# Reading an antibody interface on a phage helix-turn-helix protein

A methionine sits in a loop just beyond a helix of our target, a helix-turn-helix DNA binding protein from Caudoviricetes. Around it lie hydrophobic side chains bordered by glutamates and arginines. What should an antibody Fv offer such a surface?

The target sequence: MRTVPQEDLLRTDQVAEILMVTPGHVRELIKAGKFPNAHRPGRGYLIPRQDVHDYIISREKENQ

The starting Fv: VH: EVQLVQSGAEVKKPGESLKISCKGSGYTFTNILIGWVRQMPGKGLEWMGIINQESSITRYSPSFQGQVTISADKSITTAYLQWSSLKASDTAMYYCARQGFIGRDGSLHWGQGTLVTVSS VL: DIVMTQTPLSSPVTLGQPASISCRSSQSVAKLLGKTRLYWLQQRPGQPPRLLIYEVSNRVSGVPDRFSGSGAGTDFTLKISRVEAEDVGVYYCMQILGFRTTFGGGTKVEIK

Predicted structure:
């Protein structure tokens, strides 16, 4: 497959897989401002990979 | 410091049930994945499955799906591995492992192991 | 599932000499946030495993610099530049795809 996204953007189901949560939980995190650059160009959210990275890092620091 | 303390060694007969535990401490309990690993006598490591204790979402290795139950009690920071009917082939050392989502900077921590012996 | 194949199975080494352990995966090891999720574990006799190397080449704090990791894609290597008595044990490569973990079969390092 030869599709290269311009920005590394993830759907809610992809983020849910990374975090081991439900897509509904990902939407709750978006509403809570945890992915500040998430946007909705159509029916679903697109979440920048960097926002997911920043969220994971912040959670791992809380566990240390 | 982060610690995982597993329940003590077990000697069981085939057909008996068993639930072993892995208690975590030294932490803020968010974004915690706990995995279970089997090591049969003289053999390598086998990943059995993992649980996100915050969400209760659990995933199993195909080899262990339907063979064991992984669960957690968030209120006491404890994960469990459970068999409804043990077999002699379940004789092994079982480890729990705590893992950050990224797995950087040594965030992977192992329990001391629980030896389970199943013999007739 | 991804298969992780380690060679050699056993590496008897003269004290002070180098050891090299190969780990080959059946498909490219996944990246998370631009970092390849390939790890090396050490299991000393009678002990639980411990993490030595994360993300291919990064030593965990306290791991001696005689341990080094390298590789990309499907081929990875752990090297011990000068084997010491305390390095005896079994070494495992480990990869994470999503939340599924796969271990290599292990390589036993022992003093000859």

Every structure and binding outcome here is computed rather than measured. Numbering runs sequentially along each chain, without an antibody scheme. Binder residues carry VH or VL, and all others belong to the target. Each candidate is made from, and compared with, the best so far: the working design.

## The M20 loop and the neighbouring helix

What verdict would you give VH F101→L + VL F99→Y? VH F101 rests against L19 and I56, its backbone hydrogen-bonded to E60, while VL F99 touches M20.

Prediction: Neutral; binding is flat. The leucine keeps the same partners, and the tyrosine adds E17. A ring may be dispensable at VH 101, but neither change is kept.

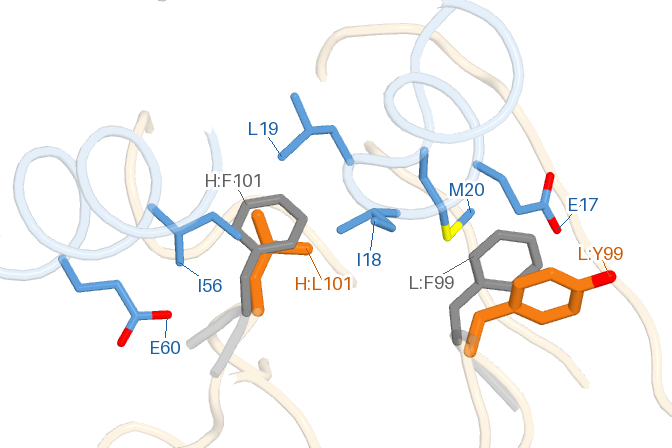
VH F101→L + VL F99→Y beside E17, L19, M20, I56 and E60, with old side chains gray, new ones orange and target residues blue. Each close-up shows one of several predicted models, with close polar atoms joined by dashes; the description keeps to bonds found in a majority of the models.

Does VH S55→G + VH R104→S undermine the working design? The serine hydrogen-bonds to the M20 backbone and touches V21; the arginine only grazes H53.

Prediction: Yes, it undermines binding. The candidate has no reliable modelled pose. Losing the serine hydroxyl is a plausible cause, although the two changes cannot be separated.

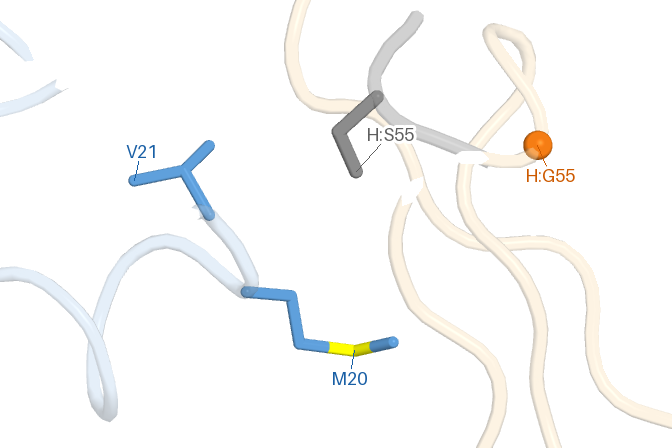
VH S55→G near M20 and V21, with the candidate laid onto the earlier design's pose.

What happens to binding with VH I50→F, where the isoleucine lies against M20?

Prediction: Binding probably deteriorates. The complex cannot be placed with confidence, so we can only suspect that a rigid ring crowds the methionine.

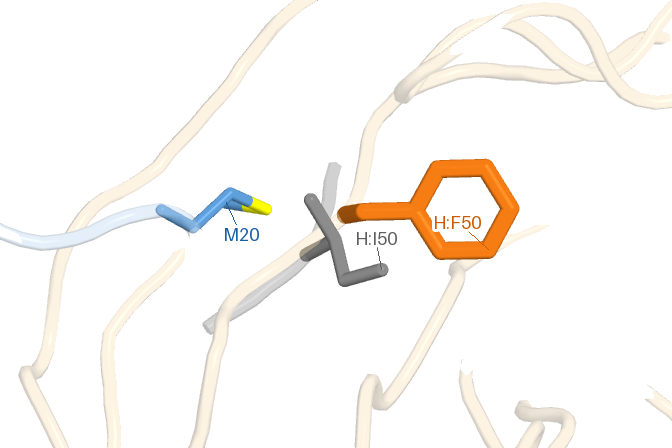
VH I50→F beside M20.

Does VH R59→Y + VH F101→Y hold the target more tightly? VH R59 brushes E17 and M20, and VH F101 meets L19, I56 and E60.

Prediction: Seemingly not; its grip loosens. No dependable pose emerges. A hydroxyl may be unwelcome among the hydrophobic neighbours of VH 101, or E17 may miss the nearby positive charge.

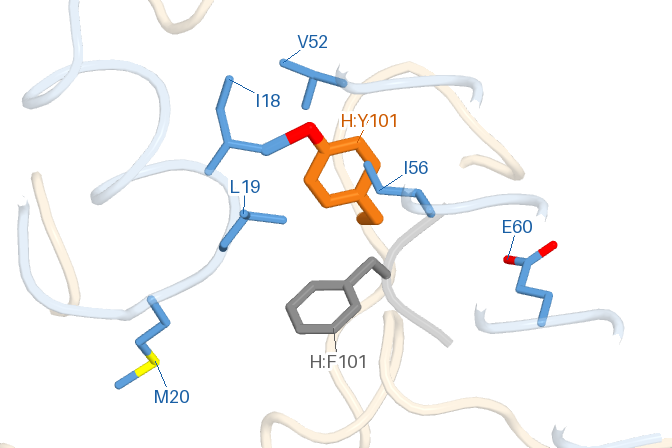
VH F101→Y among I18, L19, M20, V52, I56 and E60.

Is binding diminished by VH I102→L? This isoleucine contacts I56 and E60, and its backbone hydrogen-bonds to E60.

Prediction: No, it is undiminished. Leucine adds I57 but loses the hydrogen bond, perhaps an even trade. Isoleucine stays.

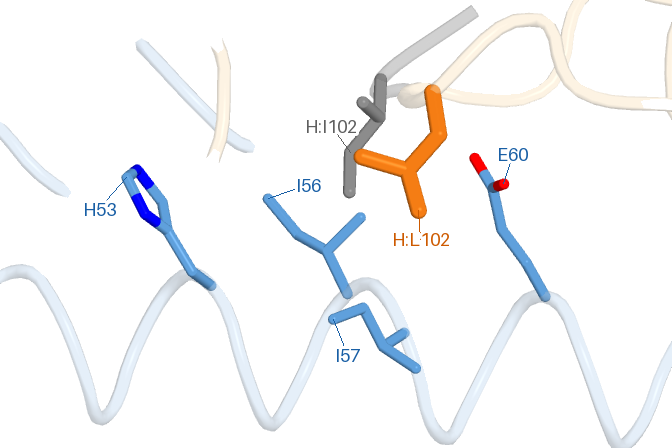
VH I102→L beside H53, I56, I57 and E60.

## The flanks formed by CDR-H1 and CDR-H2

Would VH T30→Q make binding worse or better? The threonine reaches N63 through a backbone hydrogen bond.

Prediction: Neither better nor worse. Glutamine instead lies against target R59 and hydrogen-bonds to it. One polar attachment apparently substitutes for another, and the change is set aside.

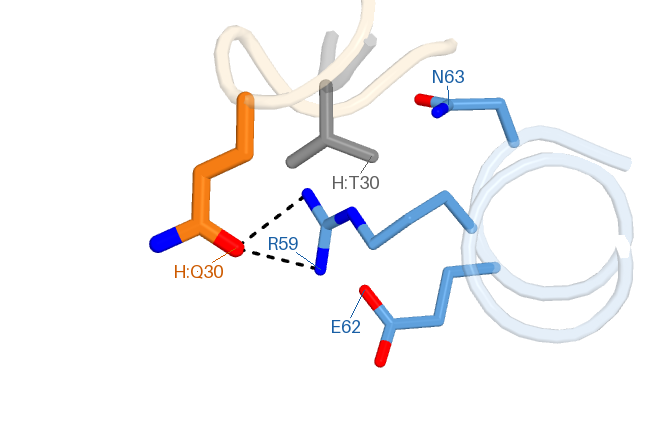
VH T30→Q near target R59, E62 and N63.

How would you judge VH I57→L, at a position covering M20 and V21?

Prediction: Neutral; binding is flat. Leucine covers the same residues, suggesting that either branching pattern fits. Elsewhere, VH I32 loses touch with N63. The working design stands.

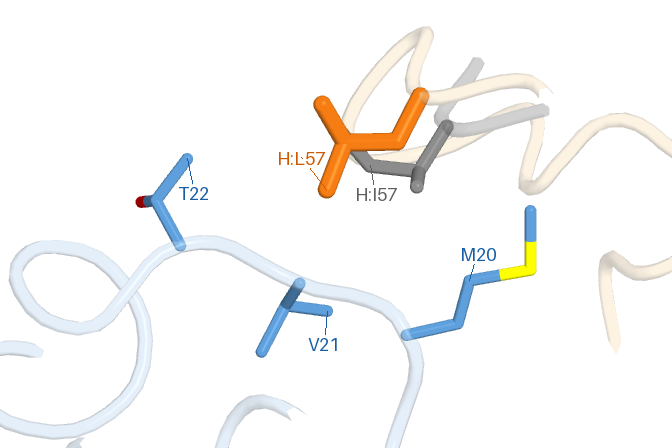
VH I57→L beside M20, V21 and T22.

Does VH E54→P, replacing a glutamate with no steady target contact, undermine what the working design does well?

Prediction: Yes, it undermines binding. There is no trustworthy pose to inspect. Proline restricts the backbone and lacks an amide hydrogen, so it may distort the loop carrying VH N52 and VH S55.

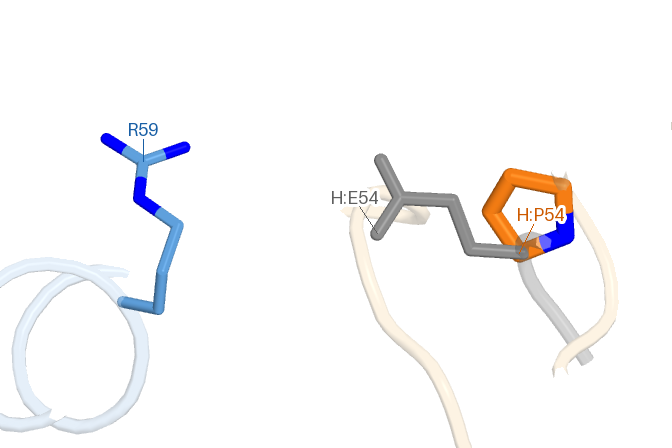
VH E54→P near target R59.

## The light chain's side of the site

What happens when the binder carries VL L33→F? The leucine sits against R49 and H53.

Prediction: Binding probably improves. Phenylalanine retains those partners and extends to V52 and I56, likely burying more of the helix's hydrophobic face. This becomes the working design.

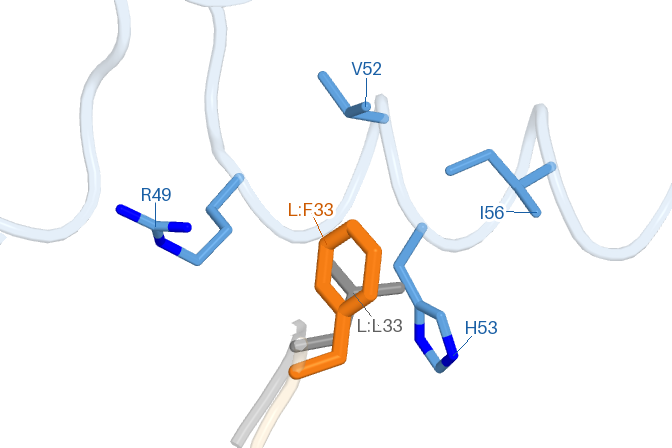
VL L33→F beside R49, V52, H53 and I56.

Does VL F99→H hold on more tightly? In the working design, this phenylalanine now touches E17 as well as M20.

Prediction: Seemingly yes. Histidine stays against M20 and hydrogen-bonds to the backbone of E17 and I18. Its ring nitrogens probably supply what phenylalanine cannot, and the earlier tyrosine shows no such bonds. We carry it forward.

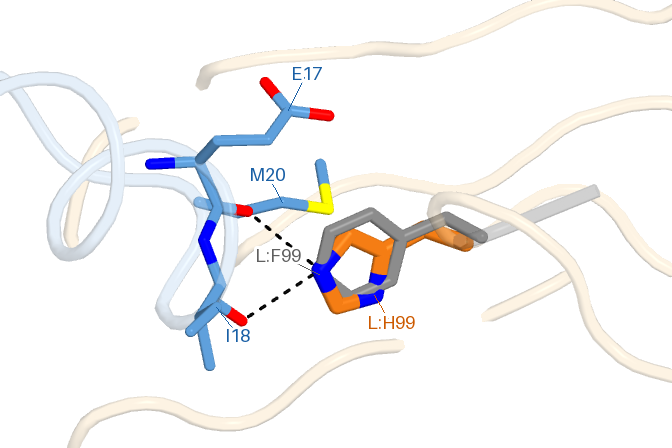
VL F99→H beside E17, I18 and M20.

## Around L19

Is binding diminished by VH N52→V? The asparagine leans on M20 and hydrogen-bonds to the backbone of L19 and M20.

Prediction: Yes, greatly diminished. The pose becomes uncertain. Valine's side chain cannot make hydrogen bonds, so it presumably leaves the target's backbone groups without a partner.

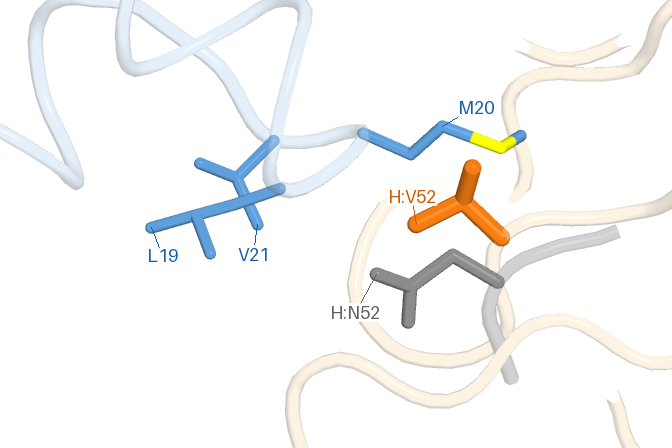
VH N52→V near L19, M20 and V21, with the candidate laid onto the earlier design's pose.

Hypothetically, would VH F101→I make binding worse or better? Recall the ring against L19 and I56, and the backbone bond to E60.

Prediction: Better. Isoleucine preserves these and reaches I18. Nearby, the VH I102 backbone regains a bond to E60, and VH R104 meets I57. Since leucine brings no gain in its earlier pairing, isoleucine's branch close to the backbone may be what suits this spot, though the backgrounds differ. The change is kept.

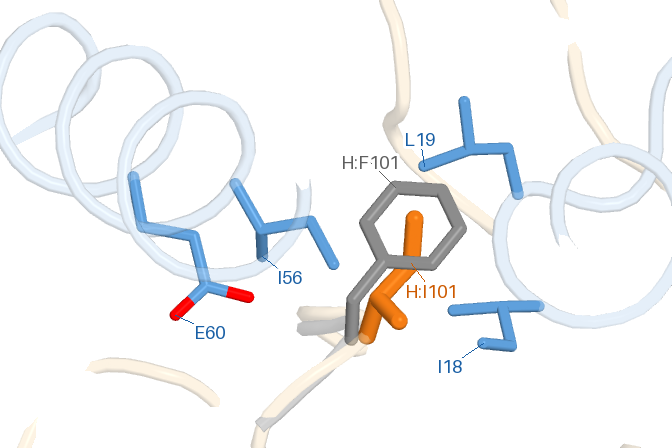
VH F101→I among I18, L19, I56 and E60.

## The target's C-terminal end and the periphery

What is your verdict on VH I32→F + VH D105→E? The isoleucine touches N63; the aspartate has no consistent partner.

Prediction: Favourable; binding goes up. VH F32 settles on E60, while VH N31 and the VH T30 backbone gain hydrogen bonds to target R59. VH Y27 and VH T28 release N63. The shift toward target R59 may outweigh the like charges of VH E105 and E62 lying close together. Both changes go forward, with neither credited alone.

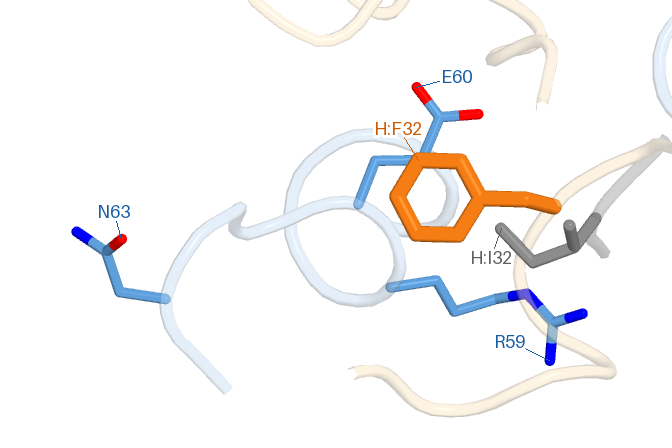
VH I32→F near target R59, E60 and N63.

Does VH N31→D undermine this arrangement? The asparagine lies along target R59, hydrogen-bonding to its side chain and backbone.

Prediction: Yes, it undermines binding. Aspartate stays against that arginine and forms a salt bridge, but loses the backbone bond and sits near negative E62. A neutral amide, able to donate as well as accept hydrogen bonds, seems better suited to these mixed charges.

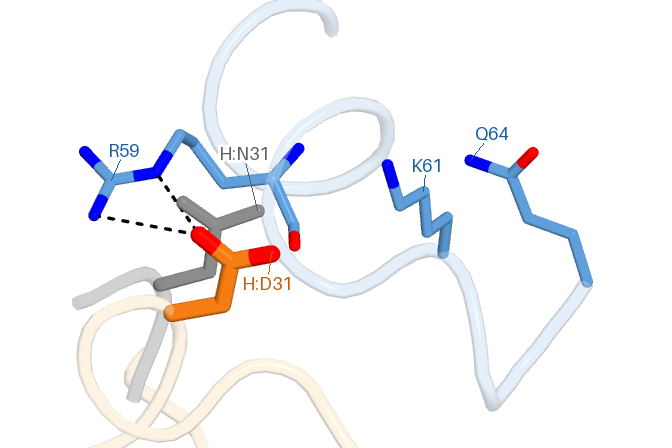
VH N31→D near target R59, K61 and Q64.

What happens with VL L38→F, where the leucine makes no lasting contact with the target?

Prediction: Binding probably stays level. Phenylalanine makes none either, which may explain the indifference. VH Y27 and VH T28 return to N63 without evident benefit, and leucine stays.

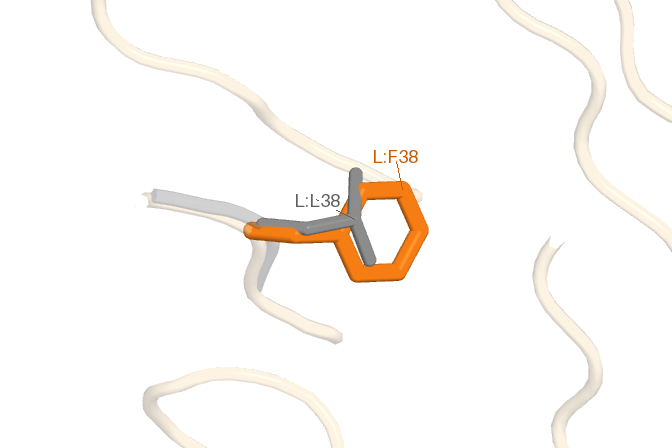
VL L38→F, with no target residue close enough to draw.

Does VH F32→T, replacing the ring that rests on E60, tighten the hold?

Prediction: Seemingly not; the grip loosens. Threonine merely skims N63, and VH T30 and VH N31 lose their hydrogen bonds to target R59. New contacts, VH Y27 with N63 and VH L33 with M20, do not compensate. The ring probably helps position its neighbours.

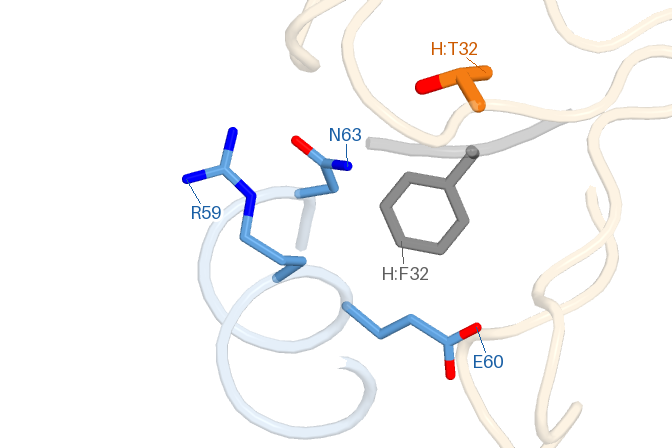
VH F32→T near target R59, E60 and N63.

Is binding diminished by VH Y27→H? The tyrosine only just reaches Q64.

Prediction: No, it is undiminished. Histidine finds no steady partner. VH L33 gains M20, while VH T30 loses its bond to target R59 and VH E54 leaves H25. The position appears peripheral, and the change is not adopted.

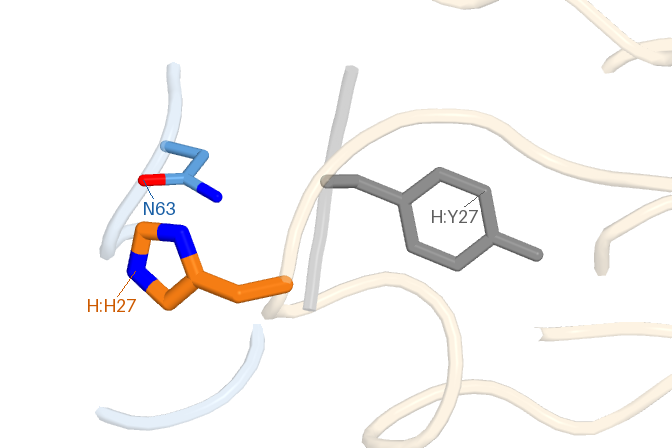
VH Y27→H near N63, with the old binder laid onto the new pose.

## The whole interface

The best design of the series carries VH I32→F + VH F101→I + VH D105→E + VL L33→F + VL F99→H. It is predicted to bind far better than the start, with a confidently modelled interface.

Its sequence: VH: EVQLVQSGAEVKKPGESLKISCKGSGYTFTNFLIGWVRQMPGKGLEWMGIINQESSITRYSPSFQGQVTISADKSITTAYLQWSSLKASDTAMYYCARQGIIGREGSLHWGQGTLVTVSS VL: DIVMTQTPLSSPVTLGQPASISCRSSQSVAKLFGKTRLYWLQQRPGQPPRLLIYEVSNRVSGVPDRFSGSGAGTDFTLKISRVEAEDVGVYYCMQILGHRTTFGGGTKVEIK

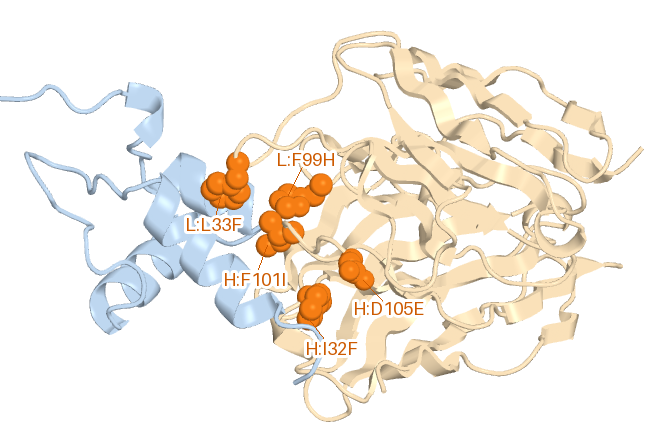
The whole final complex, with the target pale blue, the binder pale orange and side chains that differ from the start as orange spheres.

So what does this target want? Along the backbone from E17 to M20, the predictions favor hydrogen-bonding side chains: asparagine at VH 52 above all, histidine at VL 99 and, less certainly, serine at VH 55. Around the methionine's side chain they favor aliphatic residues, with isoleucine at VH 50 and isoleucine or leucine at VH 57.

On the hydrophobic face around I56, they favor phenylalanine at VL 33 and isoleucine at VH 101, while VH 102 accepts isoleucine or leucine and the CDR-H3 backbone engages E60. Toward target R59 and E60, they favor a neutral amide at VH 31 beside an aromatic ring at VH 32.

They argue against valine at VH 52, a bulky ring at VH 50, proline at VH 54, negative charge at VH 31 and a small polar residue at VH 32. An added contact, even a salt bridge, need not improve predicted binding, so always ask what the old side chain provides.